Antibody Fv design against a virion structural protein

The target was a virion structural protein, or possibly one domain of it: MANSFKLKTFDGSSTAANTDMTIYTCPASTEATIIGMSIANITTSQITVDVKVENNDGDNIFIIRDAPIPSGGTLIPVGGDQKLVLEASDLVKVQSDTANSADTALSVLEIS

The starting Fv, numbered sequentially along each chain (H: heavy, L: light, with target residues unprefixed), was: VH: QVQLQESGPGLVKPSETLSLTCTVSGGSINNKFSSWIRQPPGKGLEWIGYIYDSIYDYYNPSLKSRVTISVDTAKNQFSLNLNSVTAADTAVYYCAREGDNLGPSKKNGRALGVWGQGTPVTVSS VL: DIVMTQSPLSLPVTPGEPASMSCRSSQSLVRRSGKSTLDWYLQKPGQSPQLLIYLASNLVSGVSDRFSGSGSGTNFTLKISRVEAEDVGVYYCMQSYDPPYTFGPGTKVDIK

A model of the two together, with the target as the first chain:
């Protein structure tokens, strides 16, 4: 059994509007706990974002849907007391209504 | 309707690299797990590995470090390279990927809903 | 690796009669959602495999409703309510719970 802390980042500056950004893919034989997640608006206008988990068993669940982030702002969809647990091949995705607009950082503990 | 088609040489010499390409039409390769599977003559199916968007790949430990799968988004293709082949690598090679809209709920999981026709590969001197 | 076994390995059938085959896994395939990630494929002679059942019991759209899947955890069953000549081939179960994904050895269905 191995415990590994990981930072996953996604540079959103080259992503089309309304296009999924896959931030994290849970590895084989691994359970992952999302410790924290941030999404920063890198534009000069308000954007809206979705955050979802796509599970290997077919469940696709929005954590956040249509959340506004003002210019210069950051959204924290996962932090504090909220934890998300993932199993192998589960995905964390972000989508923005605006092209080239959102950078994501995700802190995760992987137990394999 | 998404379709997959394998291409590549049908004959490969021992110790060389087997290179196959799967072309996806009728849909995007993006945001999908794309897999290679093989079937030796008269035998069952063996999953080789998969790739997701050049972000994550996993290969069957039985093939160890000999296998690489890659994606070419511009061509809507994914490829298999298997190094140092032997006669034991003679098989029909299939590409496959998770399906779209397998049922009314569109909750598909990782089941292999779309398969290519398969391409026979013989490893012979 | 998760080992998959199937029985019987050979299943002679009579057209018009029911048929049943089983699949077992070396460990539970139940994800935290409660779903079992076990899929069934048919490979007809000279053809590539085709998906029949996903997540243990869900029939793929366009597949005949003569086919049904059941079971959970480590034991799974595929049934054909009325066998037809076109059902001849090898039936494989596959686990998609954790990579490497693994197939059973197959049940060969032949008309007797």
């Amino acid at each position: 059994m191995a415990n590994s802390f990981k930072l996953k980042t996604f540079d959103g500056s080259s992503t089309a509007a309304n296009t999924d950004m896959t931030i994290y893919t849970c590895p084989a034989s691994t359970e992952a706990t999302i410790i924290g997640m941030s999404i920063a608006n890198i534009t000069t206008s308000q954007i809206t974002v979705d955050v979802k988990v796509e599970n290997n068993d077919g469940d696709n669940i929005f954590i956040i849907r249509d959340a506004p982030i003002p210019s210069g702002g950051t959204l924290i969809p996962v932090g504090g007391d909220q934890k998300l647990v993932l199993e192998a091949s589960d995905l964390v995705k972000v989508q923005s209504d605006t092209a080239n607009s959102a950078d994501t950082a995700l802190s995760v503990l992987e137990i394999s | 309707q998404v379709q997959l088609q394998e291409s590549g040489p049908g004959l490969v010499k021992p110790s060389e690299t087997l290179s196959l390409t799967c072309t996806v039409s009728g849909g995007s390769i993006n945001n999908k797990f794309s897999s290679w599977i093989r079937q030796p003559p008269g035998k069952g199916l063996e999953w080789i590995g998969y790739i997701y968007d050049s972000i994550y790949d996993y290969y069957n430990p039985s093939l160890k470090s000999r296998v690489t799968i890659s994606v070419d988004t511009a061509k809507n293709q994914f490829s298999l390279n298997l190094n140092s082949v032997t006669a034991a690598d003679t098989a029909v090679y299939y590409c496959a990927r998770e399906g779209d809209n397998l049922g009314p709920s569109k909750k598909n999981g990782r089941a292999l809903g779309v398969w290519g026709q398969g391409t026979p590969v013989t490893v012979s001197s | 690796d998760i080992v998959m076994t199937q029985s019987p390995l050979s299943l002679p059938v009579t057209p018009g009669e029911p048929a049943s085959m089983s699949c077992r896994s070396s460990q539970s395939l139940v994800r935290r959602s409660g779903k079992s990630t076990l899929d069934w494929y048919l490979q007809k002679p000279g053809q590539s495999p085709q998906l029949l059942i996903y997540l243990a019991s869900n029939l793929v759209s366009g597949v005949s409703d003569r086919f049904s899947g059941s079971g959970s955890g480590t034991n799974f069953t595929l049934k054909i309510s009325r066998v037809e000549a076109e059902d001849v081939g090898v039936y494989y179960c596959m686990q998609s719970y954790d990579p490497p994904y693994t197939f059973g050895p197959g049940t060969k269905v032949d008309i007797k």

All structures and binding effects described here were predicted by computation, not measured.

Trial 1. The swaps were L:R32Q and L:D98I. L:Arg32 in CDR-L1 had formed salt bridges with target Glu31 and Glu87, and L:Asp98 in CDR-L3 had hydrogen-bonded to Ser29. With these swaps, the predicted hold on the target loosened sharply, and the starting design stayed best. No reliable complex emerged, so new contacts could not be read. Isoleucine cannot make aspartate's side-chain hydrogen bonds, which may have contributed.

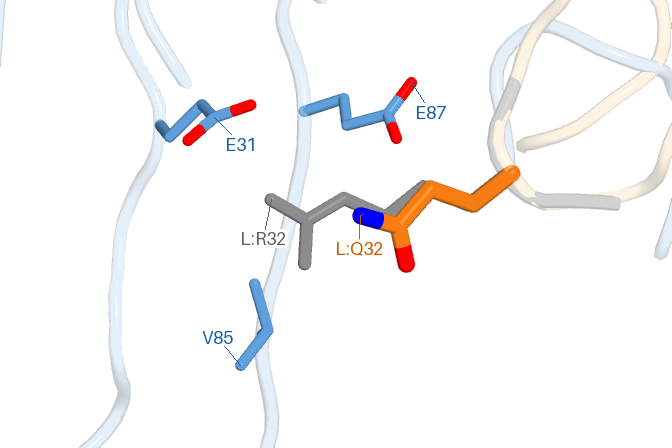
L:R32Q, overlaid on the earlier pose, with the old side chain gray, the new one orange and target Glu31, Val85 and Glu87 blue. Throughout, dashed lines are the polar contacts of just the one model drawn; only those that persist from model to model count as bonds in the text.

Trial 2. H:G109R and H:R110G in CDR-H3 came with L:P99V. H:Gly109 had brushed the target's Asn56–Gly58 stretch, H:Arg110 had hydrogen-bonded to Asn56 and the Ser89 backbone, and L:Pro99 had rested on Ala28. The combination was expected to lower affinity greatly and was dropped. Its placement was uncertain; an arginine shifted by one position probably could not reach the same partners.

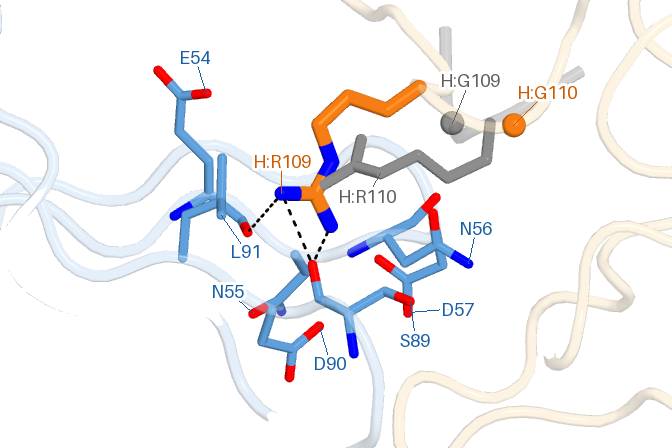
H:G109R and H:R110G beside target Glu54–Asp57 and Ser89–Leu91.

Trial 3. This combined L:R31Y, L:S33G and L:L55F. L:Arg31 had paired with Glu87 and Asp90, L:Ser33 had hydrogen-bonded to Asp57, and L:Leu55 had leaned on that same aspartate. The predicted effect on binding was strongly detrimental, with no dependable docking, and nothing was kept. Removing a positive charge and a hydroxyl plausibly left these acidic residues poorly partnered.

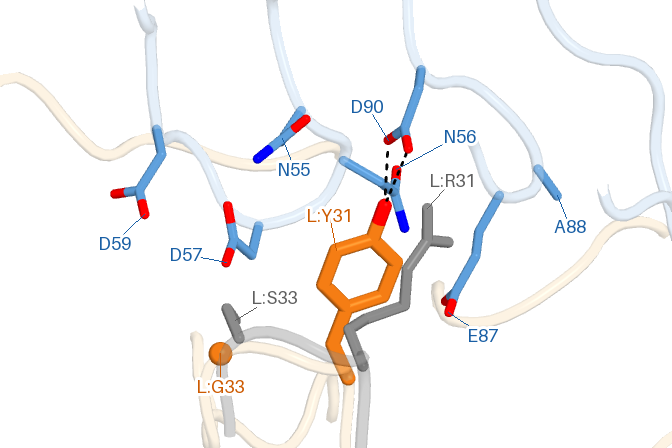
L:R31Y and L:S33G near target Asn56, Asp57, Glu87 and Asp90.

Trial 4. Next came H:Y56L, H:K107Y and L:Y97F. H:Tyr56 in CDR-H2 had covered Thr25 and Pro27 and hydrogen-bonded to the Ala28 backbone. H:Lys107 had paired with Asp59, while L:Tyr97 had only grazed Asn56 and Ala88. The models suggested a binder far less potent than the best design so far, which stood. The complex was unresolved, but leucine offers neither tyrosine's flat ring nor its hydroxyl, a possible cost.

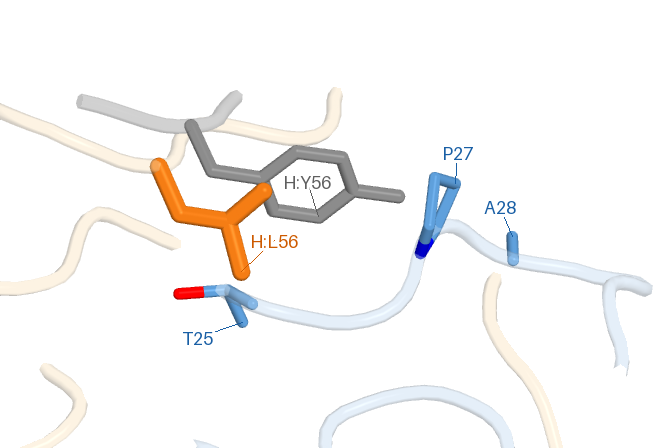
H:Y56L with target Thr25, Pro27 and Ala28.

Trial 5. H:R110N and L:R31T replaced the arginines that had reached Asn56 and Ser89, and Glu87 and Asp90, respectively. L:Y101V replaced a ring lying loosely by Asn56 and Ser89. The computed hold loosened severely, and the swaps were discarded. No trustworthy arrangement was found. Short, neutral side chains presumably lacked the reach and charge that this acidic surface favored.

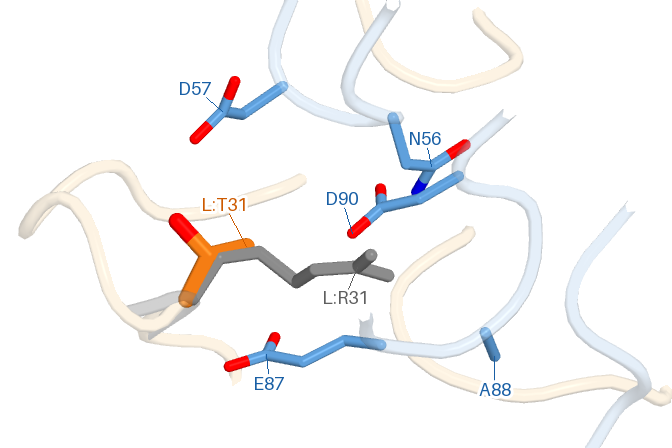
L:R31T, overlaid on the earlier pose, near target Asn56, Glu87 and Asp90.

Trial 6. The swaps were H:N31D and H:Y58R. H:Asn31 in CDR-H1 had made marginal contact with Asp20, Thr22 and Lys93, and H:Tyr58 had lain against Ala28. The pair was expected to reduce affinity steeply and was not retained. Without a settled complex, the cause was speculative: the new aspartate might have repelled Asp20, or arginine might have covered the small, nonpolar Ala28 poorly.

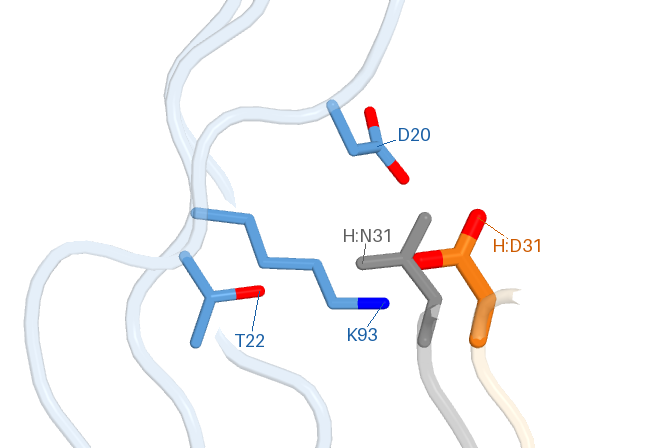
H:N31D beside target Asp20, Thr22 and Lys93.

Trial 7. H:N31G changed the same peripheral asparagine, and H:Y50P replaced a tyrosine that had hydrogen-bonded to Ser89. The modelled effect was highly detrimental, leaving the starting design in place. The Fv could not be positioned with confidence. Proline removes the hydroxyl and restricts the backbone, so it may also have distorted the base of CDR-H2.

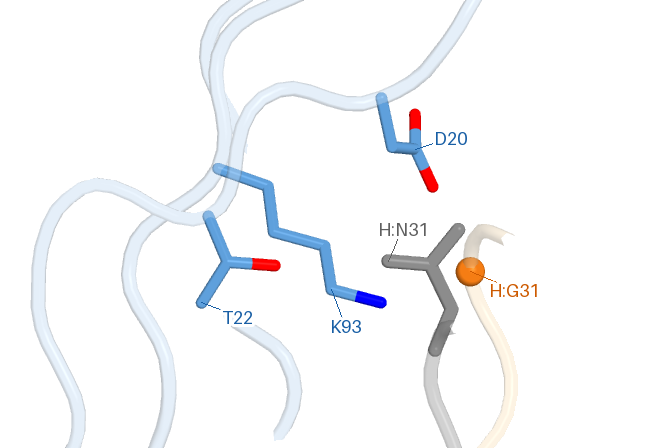
H:N31G with target Asp20, Thr22 and Lys93.

Trial 8. L:Y97V and L:D98M altered neighbors in CDR-L3. The tyrosine had skimmed Asn56 and Ala88, and the aspartate had bonded to both the side chain and backbone of Ser29. The Fv was predicted to be much less potent, and neither swap survived. No clear binding mode remained. Like isoleucine earlier, methionine seemed a poor substitute for a compact hydrogen-bond acceptor.

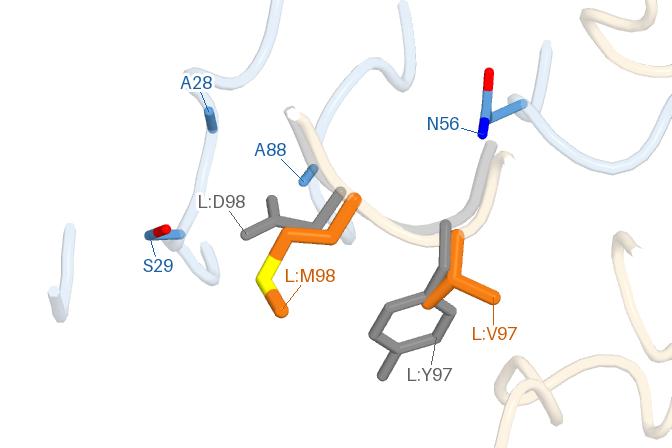
L:D98M and L:Y97V near target Ala28, Ser29, Asn56 and Ala88.

Trial 9. This combined H:I55E, H:G109D and L:D98E. H:Ile55 had sat against Thr22, H:Gly109 close to Asp57, and L:Asp98 on Ser29. The predicted hold loosened drastically, no credible complex formed, and the set was dropped. Extra negative charge probably suited this acidic face badly. Glutamate preserved the charge at L:98, but its added length could not be judged separately.

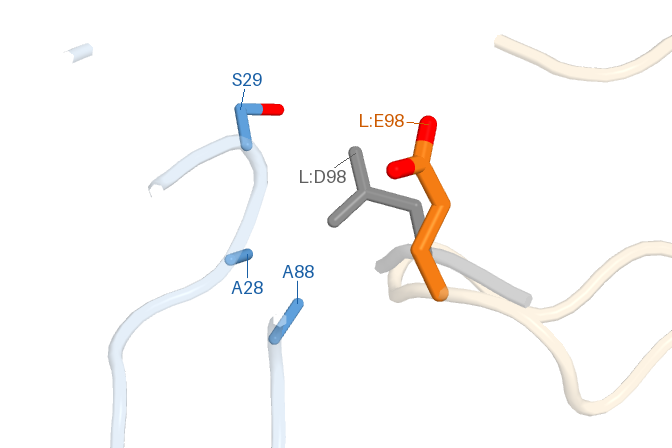
L:D98E beside target Ala28, Ser29 and Ala88.

Trial 10. The swaps were H:F33V, H:R110N and L:S96A. H:Phe33 had pressed on Leu91, H:Arg110 had bridged Asn56 and Ser89, and L:Ser96 had bonded to Asn56 through its backbone. Affinity was expected to fall a long way, so the starting design remained. The docking was indeterminate. Alanine could in principle keep a backbone bond, making the shortened heavy-chain side chains the likelier culprits.

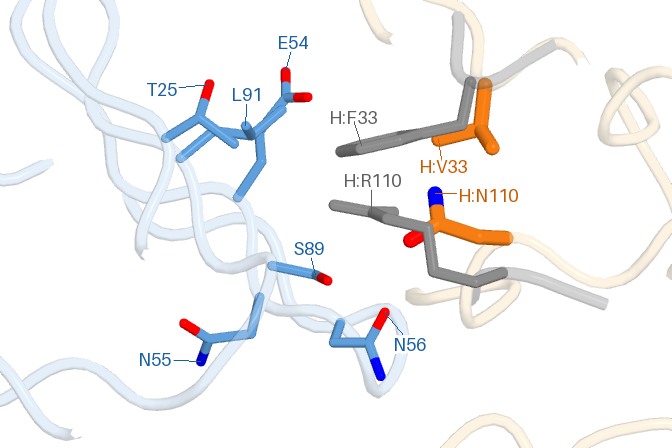
H:R110N and H:F33V, overlaid on the earlier pose, near target Asn56, Ser89 and Leu91.

Trial 11. L:R31L replaced the arginine paired with Glu87 and Asp90, and L:P99H replaced the proline against Ala28. The computed effect was very unfavorable, and both were set aside. No firm pose was available to inspect. Leucine cannot form salt bridges, and losing proline may have relaxed CDR-L3, but their shares could not be separated.

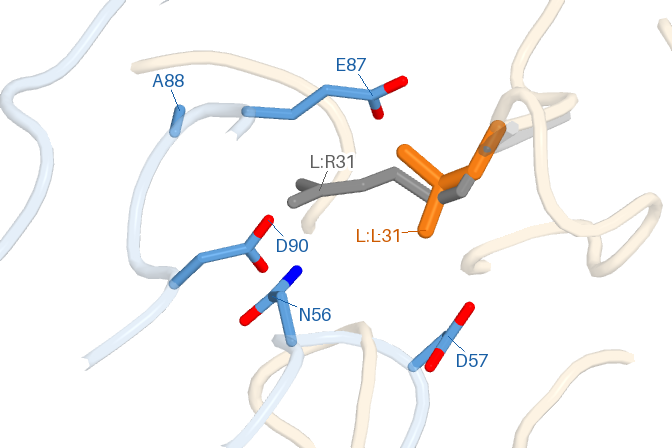
L:R31L, overlaid on the earlier pose, with target Asp57, Glu87 and Asp90.

Trial 12. H:Y52V and H:Y56K came with L:K35R. H:Tyr52 had hydrogen-bonded to Thr22 and Lys93 while touching Leu91, H:Tyr56 had covered Thr25–Ala28, and L:Lys35 had engaged Asp57 and Asp59. The variant was predicted to bind far less potently than the best design so far and was discarded. Its orientation was undefined. Stripping aromatic rings from CDR-H2 seemed more disruptive than exchanging one base for another.

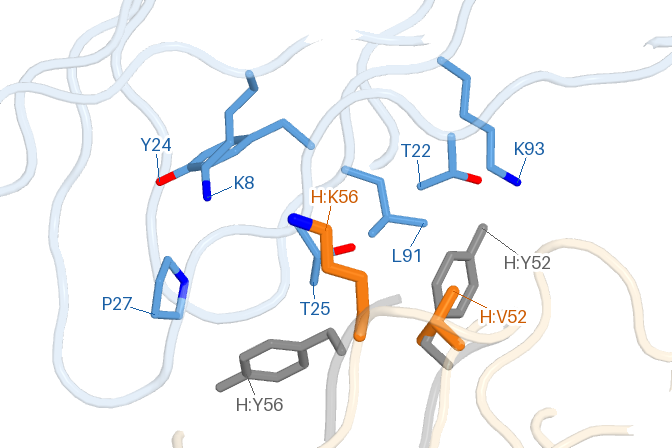
H:Y56K and H:Y52V near target Thr22, Thr25, Pro27, Leu91 and Lys93.

Trial 13. The swaps were H:N108K in CDR-H3 and L:S96R in CDR-L3. H:Asn108 had just reached Gly58, and L:Ser96 had made its backbone bond to Asn56. The predicted hold tightened greatly, and both swaps were carried forward in the new best design so far. L:Arg96 hydrogen-bonded to the Asn56 backbone, while H:Lys108 only skirted Gly58 and Asn60. H:Arg110 traded its Asn56 bond for one to the Glu54 backbone. L:Arg32 lost its Glu87 salt bridge, and L:Lys35 its bond to the Asp57 backbone. These exchanges hardly explained so large a gain. Added positive charge near the acidic Glu54–Asp59 segment may have helped, though neither swap was tested alone.

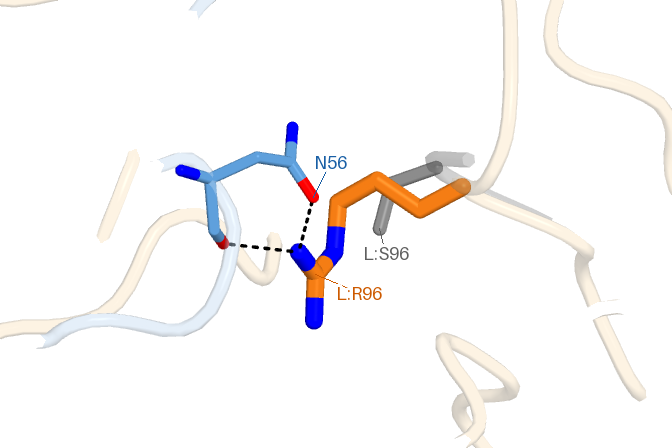
L:S96R beside target Asn56.

Trial 14. H:Y52L and L:R31L were made on this new background. H:Tyr52 had bonded to Thr22 and Lys93, and L:Arg31 to Glu87, Asp90 and the Ala88 backbone. The pair was expected to lower affinity and was not kept. H:Leu52 still touched Leu91, and L:Leu31 lay against Asp57 and Glu87, but the polar bonds at both positions had gone. Nonpolar contact apparently could not replace them.

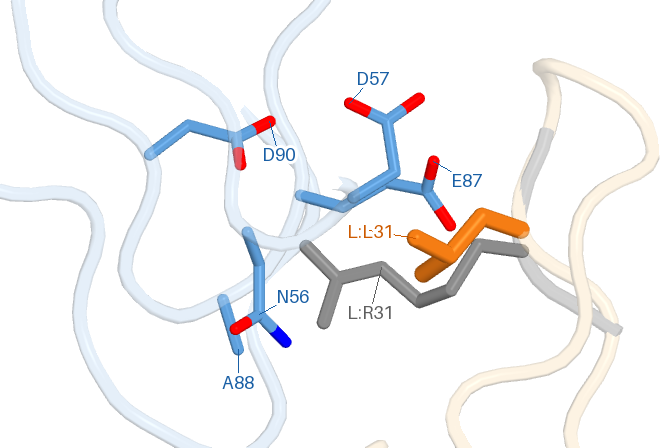
L:R31L near target Asn56, Asp57, Glu87, Ala88 and Asp90.

Trial 15. H:Y50F and H:Y52H replaced the tyrosines hydrogen-bonded to Ser89, and to Thr22 and Lys93, respectively. The predicted effect was detrimental, and the trial 13 design stood. Both new rings made only glancing contact, although H:Asp53 picked up a hydrogen bond to Thr22. Aromatic character alone seemed insufficient, probably because the tyrosine hydroxyls supplied both reach and bonding.

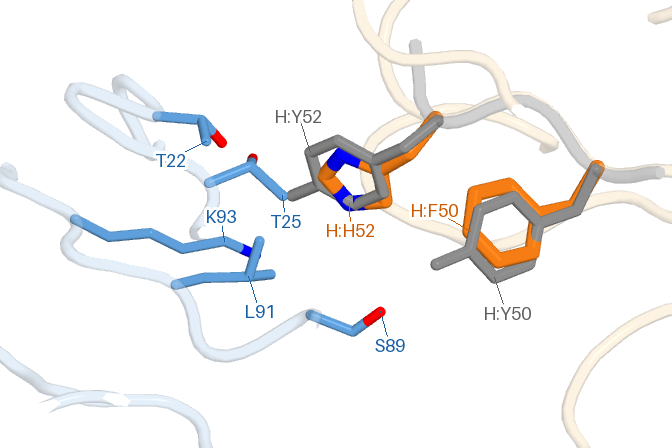
H:Y52H and H:Y50F with target Thr22, Ser89, Leu91 and Lys93.

Trial 16. The swaps were H:N31R and L:P99I. H:Asn31 had lain at the rim near Asp20, Thr22 and Lys93, and L:Pro99 against Ala28. The models made the Fv much less potent than the best design so far, so neither was adopted. H:Arg31 bonded to the Asp20 backbone, and L:Ile99 still met Ala28. However, H:Tyr56 moved from Pro27 and Ala28 toward Thr22, and H:Tyr52 lost its Thr22 bond. That displacement of the tyrosines may have outweighed the new contacts.

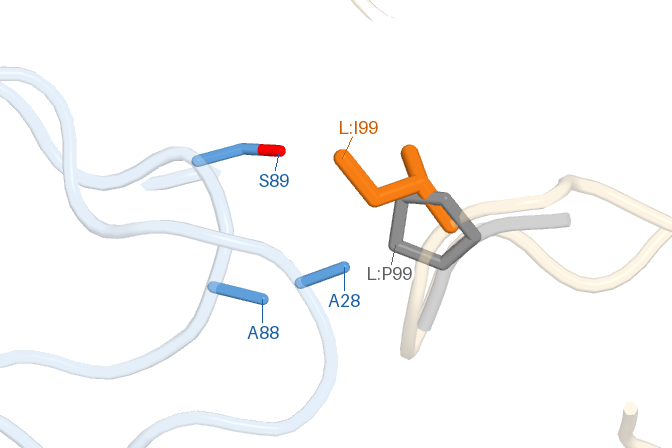
L:P99I beside target Ala28, Ala88 and Ser89.

Trial 17. This combined H:K32H, L:R32F and L:S33T. H:Lys32 had made no steady target contact. L:Arg32 had paired with Glu31 and bonded to Glu87 through its backbone, and L:Ser33 had hydrogen-bonded to Asp57. The predicted hold tightened, and all three swaps were kept. L:Phe32 preserved the backbone bond and spread across Glu31, Val85, Leu86 and Glu87. L:Thr33 retained the Asp57 bond and added close contact, while H:His32 stayed clear of the target. H:Lys108 gained a salt bridge to Glu54, though it also approached the like-charged Lys93. Covering Val85 and Leu86 plausibly repaid the lost Glu31 salt bridge, but no swap was isolated.

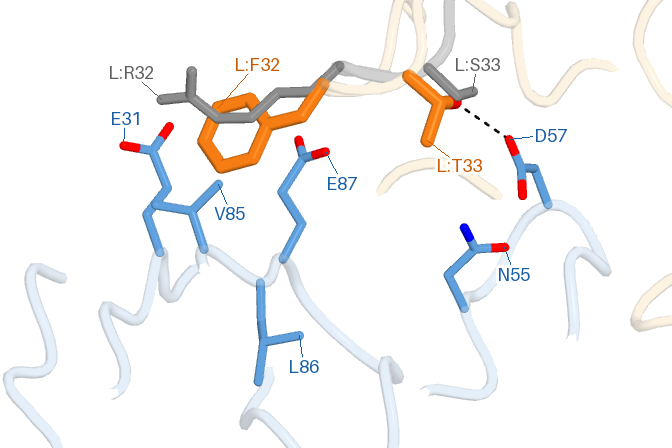
L:R32F and L:S33T near target Glu31, Asp57, Val85, Leu86 and Glu87.

The trial 17 design was the best overall, with a confidently modelled interface and far better predicted binding than the start. It carried H:K32H, H:N108K, L:R32F, L:S33T and L:S96R: VH: QVQLQESGPGLVKPSETLSLTCTVSGGSINNHFSSWIRQPPGKGLEWIGYIYDSIYDYYNPSLKSRVTISVDTAKNQFSLNLNSVTAADTAVYYCAREGDNLGPSKKKGRALGVWGQGTPVTVSS VL: DIVMTQSPLSLPVTPGEPASMSCRSSQSLVRFTGKSTLDWYLQKPGQSPQLLIYLASNLVSGVSDRFSGSGSGTNFTLKISRVEAEDVGVYYCMQRYDPPYTFGPGTKVDIK

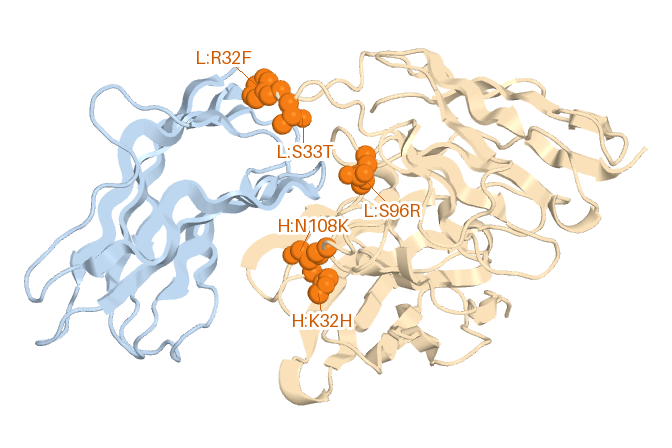
The final complex, with the target pale blue, the binder pale orange and side chains changed from the start as orange spheres.

Because every trial changed several residues, preferences at single positions remained inferences. The predictions favored basic side chains facing the target's acidic and polar residues: L:Arg31 at Glu87 and Asp90, L:Lys35 at Asp57 and Asp59, H:Lys108 at Glu54, and H:Arg110 and L:Arg96 around Asn56. They also favored a small hydroxyl-bearing residue at L:33 for Asp57, and aspartate at L:98 for Ser29.

Elsewhere, the predictions favored rings. L:Phe32 covered Val85 and Leu86, and H:Phe33 covered Leu91. Tyrosines at H:50, H:52 and H:56 offered hydrogen bonds to Ser89, Lys93 and the Ala28 backbone, while H:Tyr58 and L:Pro99 rested on Ala28. The changes to avoid, on these predictions, were adding acidic residues, removing the arginines at L:31 or H:110, and replacing those tyrosines. Every variant that altered H:Asn31, H:Gly109 or L:Pro99 was also predicted to bind far worse, despite their modest contacts.